Interviewer: The target is an enoyl-CoA hydratase/isomerase family protein from Comamonadaceae, and the binder is a 74-residue minibinder.

The target's sequence is: MGQGHPRSRVASRVTAPAPLRDVGAGFTTRQDDGIACTLDGGIATITLDRPDRRNAMDMPMRAAFARAVTLATEDDQVQAIVLTGRGSHFCAGGDIGAMNTAVPMGADVGRARMRQVLDAITLLHQCDKPVLAAVEGCAYGGGFGLALMADMVIAADGARFCMSFARVGLVPDSGAFYALPRLVGVQRAKYLMWSAQELDAQHALQWGIAMEVVLKGLALERTLQIARALATASPAVLALSKAALNSSLHSDFRTMAELEASAQGVAFATPYHRAAIERFLAKQPPAFQWPTSMPSAEFNPRRPG

The starting binder is: GEEARRRAEARRAILRDVFRRLKAMKDDGAYNVPPHVLRTEIRMAIRTLQEAEEAQDPKTKALIQAFKELLASV

This is the structural model for those sequences.
């Protein structure tokens, strides 16, 4: 199965991290530089792994994150991607201590640093796979932006969200200008970005930043449950829906109607669709079913998705 | 068998229509479609043909190749 595939050979060259592999108990070799990757049952979990720094991202960690995202988006074994943080927090943003070292940061270094982040979030936003973020504790600055670039956010009830950029005289980045107003509206986006006020999990749910809130410690478990369910849906339908929905607010009705027609043609043509009709006629349940909440009574099964 | 041949012909007919629609959206400036959205639809069409039982049929391979060329042009 694809071990001699040209993409896999390129991914395994000297400058690339080791390919994700599902070995035995469903785990892969971990990658260093503060990023851990596992593959289990078609789910790639990318873990921000500097818990002593609340998973703040320094330059090596950003590069490793971008490599992990590239591998997960390109690997045909991966059906869904989960972003999470090791320990008590998701991501506190950029590592400010690492920025103020031996030499002043010039415009060239600033743009290079942003390019790695932009490349990674562009892949997450545009890839053909669902991307879910499991948020415990803080999601601050670029960490908040990163969570917003996921297709869904599942937050623990202790989660806190903060666009902390203004506190250090920076503009919001990591996709925040694009994503936040789409979720909360422009006025709330300006409030969050300028005030740098912390938003708790219940308000994040209320304002549309988080799709679900679960008990502290259960965000990853619930997110994996959802990801496993999505891995049983039609990959074509998920990819087509993601691309169309992400572009819809800056397109016109005629264009969206034509995209729907072509996407439905692809969906009709899939073996998945035929198998789903056969199951329905045989009175069997669908292969894809949204999971009921097991970790928290706060889960609302009537909410979309 | 004959049933499998009919399924293959039906799938190819649908996806030839999809090909024409995607090419028209690419070529017609009145459509405001971001390139990556077109690429996603083209990739899903290719994947559908590659996963089909008739993936090794020469007509299916030719259609896959046509979609790959369209993808490269976006």
């Amino acid at each position: 199965m694809g071990q001699g595939h040209p993409r896999s050979r390129v991914a395994s060259r000297v400058t690339a991290p080791a390919p994700l592999r599902d070995v035995g108990a469903g785990f892969t070799t971990r990658q260093d530089d503060g990023i851990a990757c596992t593959l289990d049952g078609g789910i790639a979990t990318i873990t921000l792994d500097r818990p002593d720094r609340r998973n703040a991202m320094d330059m090596p960690m950003r590069a490793a994150f971008a490599r992990a995202v590239t591998l997960a988006t390109e690997d045909d074994q991966v059906q869904a991607i989960v972003l999470t943080g090791r320990g008590s927090h998701f991501c506190a943003g950029g590592d400010i201590g690492a920025m103020n070292t031996a030499v002043p940061m010039g415009a060239d270094v600033g743009r290079a640093r942003m390019r790695q982040v932009l490349d990674a979030i562009t892949l997450l936003h545009q890839c053909d796979k669902p991307v879910l973020a499991a948020v415990e504790g803080c999601a601050y600055g670029g960490g908040f932006g990163l969570a917003l670039m996921a297709d869904m956010v599942i937050a623990a009830d202790g989660a806190r969200f903060c666009m902390s950029f203004a506190r250090v005289g920076l503009v919001p980045d990591s996709g925040a200008f694009y994503a936040l107003p789409r979720l909360v509206g422009v006025q709330r986006a300006k409030y969050l970005m300028w005030s740098a006020q912390e938003l708790d999990a219940q308000h994040a749910l209320q304002w549309g930043i988080a799709m679900e809130v679960v008990l502290k410690g259960l965000a990853l478990e619930r997110t994996l449950q959802i990801a496993r369910a999505l891995a049983t849906a039609s990959p074509a339908v998920l990819a087509l829906s993601k691309a169309a929905l992400n572009s819809s607010l800056h397109s016109d009705f005629r264009t969206m109607a034509e995209l729907e027609a072509s996407a439905q043609g692809v969906a009709f043509a899939t073996p998945y669709h035929r198998a789903a009709i056969e199951r329905f006629l045989a009175k069997q349940p669908p292969a894809f079913q949204w999971p009921t909440s097991m970790p928290s009574a706060e889960f609302n099964p009537r909410r979309p998705g | 068998g004959e049933e499998a041949r009919r399924r293959a012909e039906a799938r190819r007919a649908i996806l030839r229509d999809v090909f024409r629609r995607l090419k028209a959206m690419k070529d017609d400036g009145a459509y405001n479609v971001p390139p990556h959205v077109l690429r996603t639809e083209i990739r899903m069409a290719i994947r559908t043909l590659q996963e089909a039982e008739e993936a090794q049929d020469p007509k299916t391979k030719a259609l896959i190749q046509a979609f790959k060329e369209l993808l490269a042009s976006v």

Where do they meet?

Designer: Two binder helices and their connecting loop lie against a mostly helical surface, where the target's Leu240, Leu259, Val266 and several alanines sit alongside charged residues such as Asp128 and Arg254. All structures and binding outcomes here come from computation, not experiment.

Interviewer: His36, in the binder's second helix, touches and hydrogen-bonds to the target's Gln126. Could His36Tyr boost binding?

Designer: Yes, it is predicted to, and this mutant becomes the working design. Tyrosine loses the hydrogen bond but still rests on Gln126, perhaps covering it better with its larger ring. The binder's Asn32 also gains a backbone hydrogen bond to the target's Ser251.

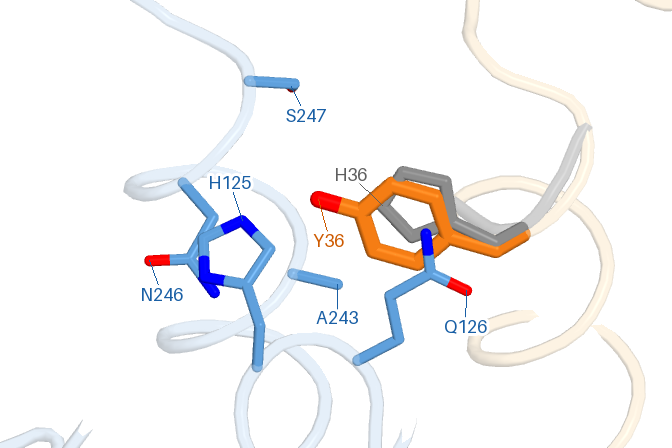
His36Tyr near the target's Gln126, Ala243 and Ser247, with the old side chain gray, the new one orange and target residues blue. Here and below, any dashes link polar atoms that lie close in one sampled model; some don't hold up in repeat predictions, and the text doesn't count them.

Interviewer: Arg11, in the first helix, lies against the target's Ala269 and hydrogen-bonds to its backbone. Would you expect Arg11Phe to loosen the hold?

Designer: Yes, the modelled hold loosens, so Arg11 stays. Phenylalanine still touches Ala269 but cannot donate a hydrogen bond, which probably explains the loss. The binder's Leu15 also slips off the target's Val266.

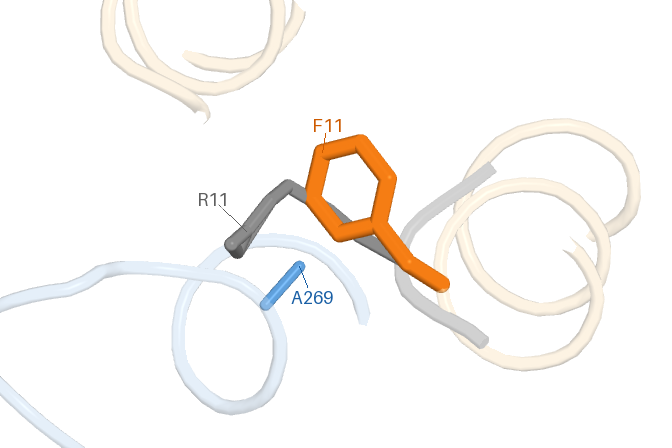
Arg11Phe beside the target's Ala269.

Interviewer: Glu41, in the second helix, contacts the target's Leu240 and Ala263 and hydrogen-bonds to Ser262. Is the interaction likely to be reinforced by Glu41Phe?

Designer: Yes, it is predicted to be reinforced, and Phe41 joins Tyr36 in the working design. The ring fits against the target's Leu240, Leu259, Ser262 and Ala263. Burying a charge in such a greasy hollow is costly, so an aromatic probably suits it better, even without the hydrogen bond.

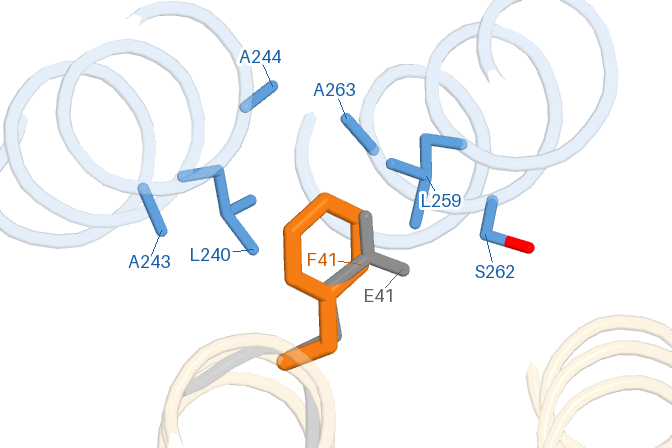
Glu41Phe among the target's Leu240, Leu259, Ser262 and Ala263.

Interviewer: Val18, in the first helix, nestles against the target's Ser262, Gly265 and Val266. With Val18Tyr, does the binder become less sticky?

Designer: Yes, less sticky in the predictions, so valine remains. Tyrosine keeps Ser262 and Val266 but loses Gly265. Glycine lets a neighbouring helix approach closely, and the ring may be too bulky for that fit.

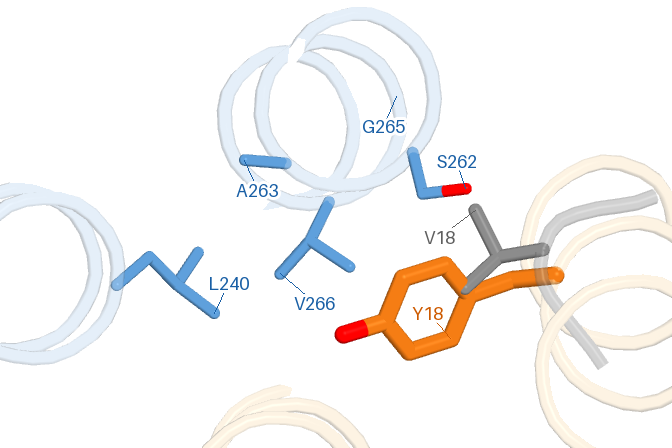
Val18Tyr with the target's Ser262, Gly265 and Val266.

Interviewer: Ala45, in the second helix, only grazes the target's Val266. Can Ala45Ser be regarded as beneficial?

Designer: No, it is computed to be inconsequential and is not kept. Serine grazes Val266 too, and its hydroxyl finds no target partner.

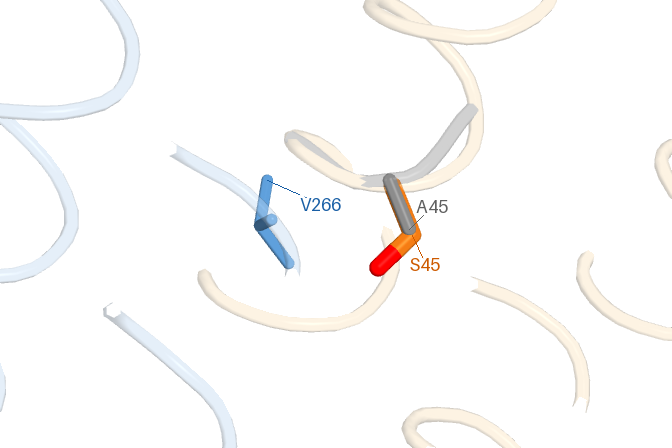
Ala45Ser near the target's Val266.

Interviewer: Val37, early in that helix, sits against the target's Ala243 and Leu259. Is Val37Lys predicted to strengthen or weaken binding?

Designer: It is predicted to weaken it greatly, so Val37 stays. Lysine gives up both nonpolar contacts and hydrogen-bonds to the target's Ser247, while the binder's Pro34 loses touch with that serine. A long, charged side chain seems a poor replacement for a compact hydrophobic one here.

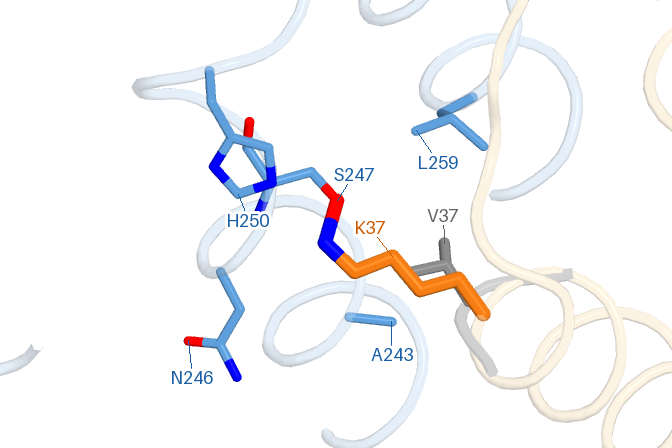
Val37Lys among the target's Ala243, Ser247 and Leu259.

Interviewer: The binder's Phe41 lies among the target's Leu240, Leu259, Ser262 and Ala263. Could Phe41Tyr boost binding?

Designer: No, predicted binding stays level, and phenylalanine is retained. Tyrosine keeps those contacts and adds hydrogen bonds to the backbone of Leu240 and Leu259. These may merely repay the cost of burying its hydroxyl, suggesting that the ring is what matters.

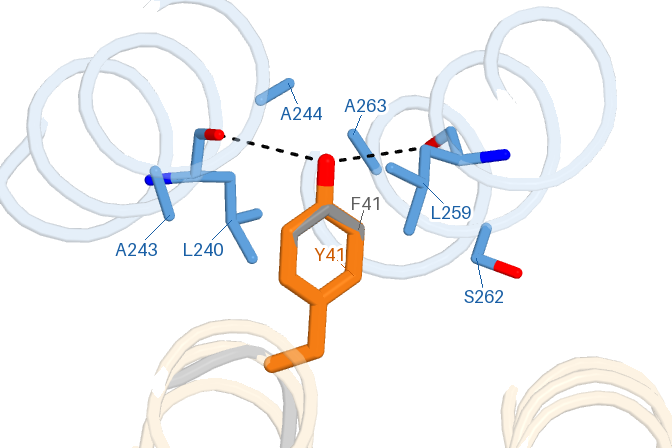
Phe41Tyr surrounded by the target's Leu240, Leu259, Ser262 and Ala263.

Interviewer: Arg7, in the first helix, touches the target's Arg274, bringing like charges together. Would you expect Arg7Thr to loosen the hold?

Designer: No, the computed hold is about the same, so Arg7 stays. Threonine still touches Arg274, and the binder's Glu3 forms a salt bridge with that arginine. The charges look better matched, but may count for little at what is probably an exposed edge.

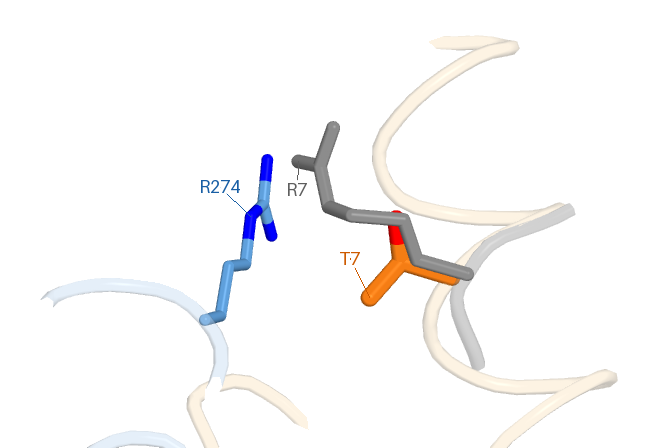
Arg7Thr beside the target's Arg274.

Interviewer: Met44, in the second helix, spans the target's Asp128, Ala236, Ala239 and Leu240. Is Met44Phe likely to reinforce the interaction?

Designer: No, the predicted interaction is left much as it is, and methionine remains. The ring trades Leu240 for the target's Pro235, while the binder's Thr40 loses its hydrogen bond to Asp128. Gains and losses plausibly cancel.

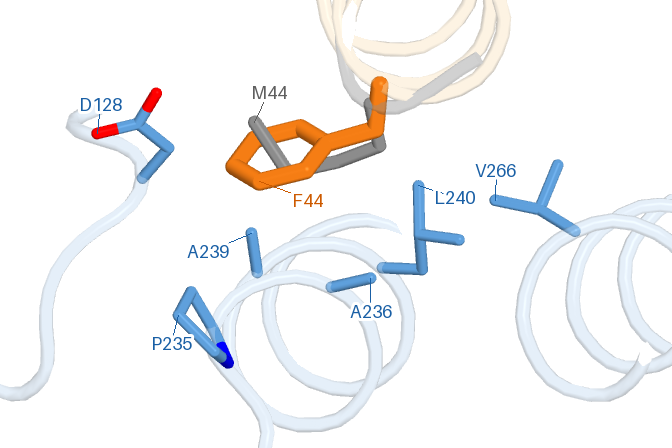
Met44Phe with the target's Asp128, Pro235, Ala236, Ala239 and Leu240.

Interviewer: Ala30, in the binder's loop, just brushes the target's Arg254. Does Ala30Glu make the binder less sticky?

Designer: No, it is about equally sticky in the model and is not adopted. Glutamate forms a salt bridge with Arg254, but water may compete well enough to erase the benefit.

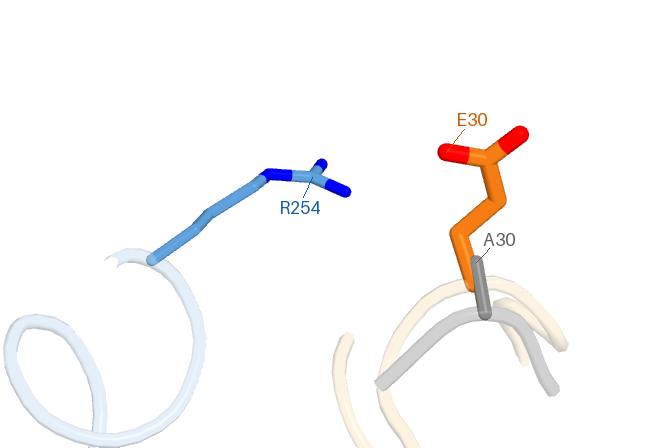
Ala30Glu near the target's Arg254.

Interviewer: Asp28, in the same loop, has a salt bridge to the target's Arg254 in the working design. Can Asp28Ser be considered beneficial?

Designer: No, it makes little predicted difference, so aspartate stays. Serine has no lasting contact with the target. Since neither adding nor removing a bridge matters much, charge pairing with Arg254 appears to contribute little.

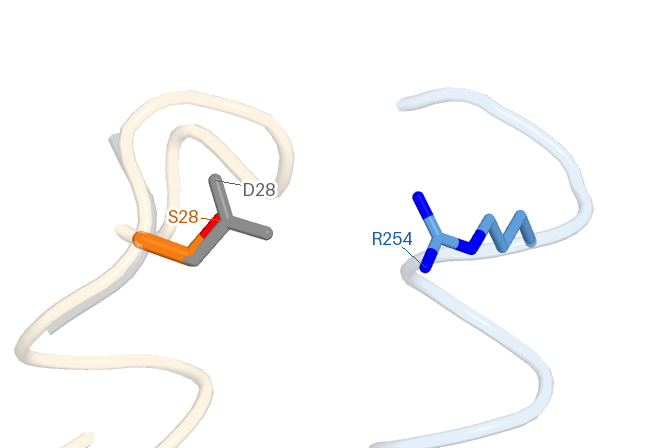
Asp28Ser near the target's Arg254.

Interviewer: Back at the binder's Arg7, which rests on the target's Arg274, is Arg7Ser predicted to strengthen or weaken binding?

Designer: Neither; predicted binding stays about the same, as does the working design. Serine hardly reaches Arg274. Together with the threonine mutant, this suggests that neither the contact nor the repulsion matters much.

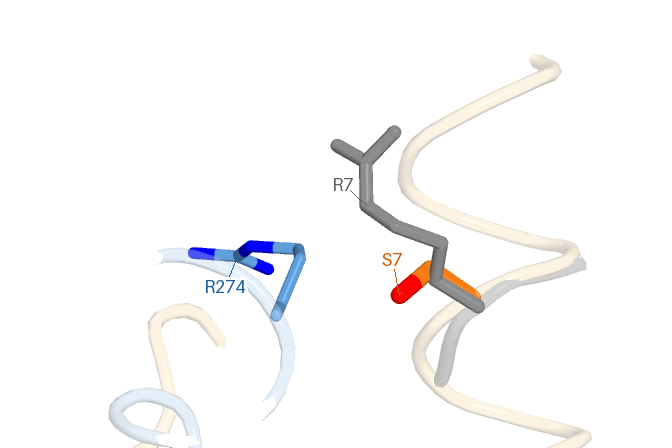
Arg7Ser beside the target's Arg274.

Interviewer: Leu22, in the first helix, now only skims the target's Ser262. Could Leu22Asn boost binding?

Designer: No, it is predicted to reduce binding, so leucine is kept. Asparagine gains a hydrogen bond to Ser262, so the contacts alone don't explain the decline. Leucine may support the binder's own packing, and it favors a helix more than asparagine does.

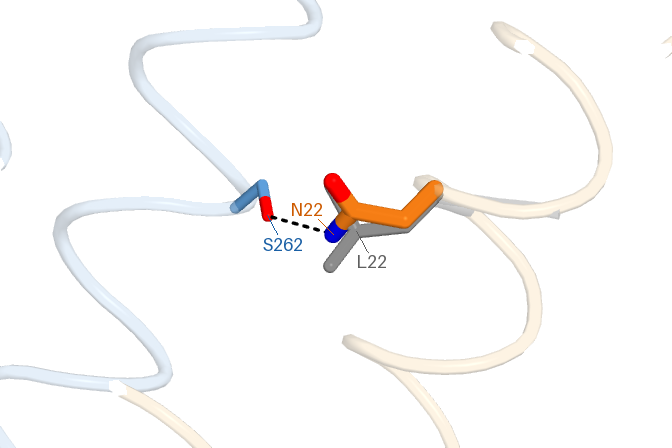
Leu22Asn next to the target's Ser262.

Interviewer: Returning to the binder's Val18, against the target's Ser262, Gly265 and Val266, would you expect Val18Phe to loosen the hold?

Designer: Yes, it loosens in the model, and valine stays. Like tyrosine, phenylalanine keeps Ser262 and Val266 but loses Gly265. That points to the ring's bulk, rather than tyrosine's hydroxyl, as the likely trouble.

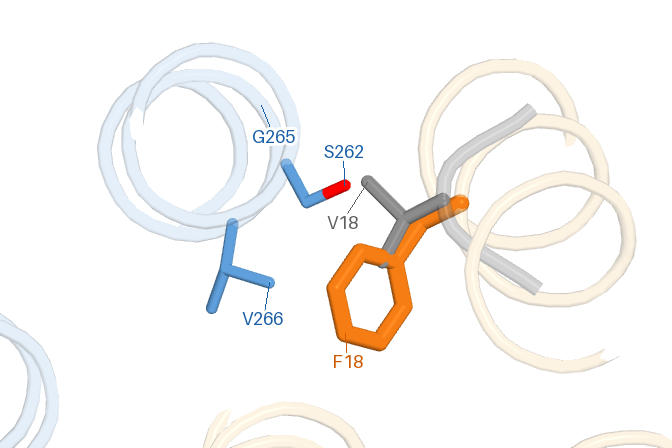
Val18Phe with the target's Ser262, Gly265 and Val266.

Interviewer: Which design comes out best overall?

Designer: The one carrying His36Tyr/Glu41Phe. It is predicted to bind far better than the starting binder, with a confidently modelled interface.

Its sequence is: GEEARRRAEARRAILRDVFRRLKAMKDDGAYNVPPYVLRTFIRMAIRTLQEAEEAQDPKTKALIQAFKELLASV

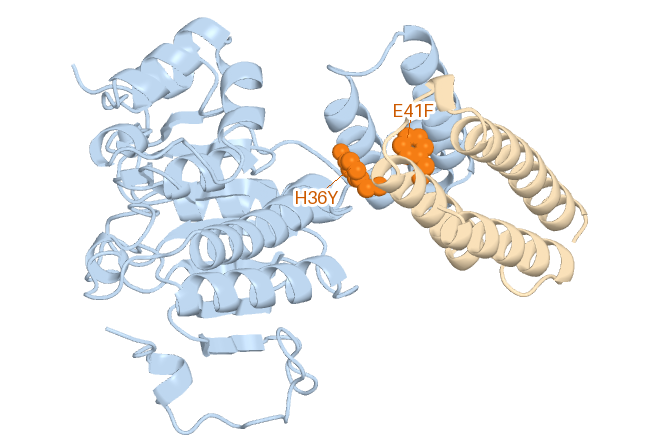
The whole final complex, with the target pale blue, the binder pale orange and the side chains that differ from the start as orange spheres.

Interviewer: So what does this target want from a binder?

Designer: The predictions favor a close-fitting nonpolar center. That means an aromatic at binder position 41 against the target's Leu240 and Leu259, and compact valines at 37, on Ala243 and Leu259, and at 18, over Gly265. Methionine or phenylalanine serves at 44. Around these, they favor tyrosine at 36 against the target's Gln126, arginine at 11 to bond with Ala269's backbone, and leucine at 22.

They disfavor charge at 37 or 41, aromatic rings at 18, phenylalanine at 11 and asparagine at 22. Binder positions 7, 28, 30 and 45 tolerate the mutations tried, and extra salt bridges to the target's Arg254 or Arg274 bring no clear predicted gain.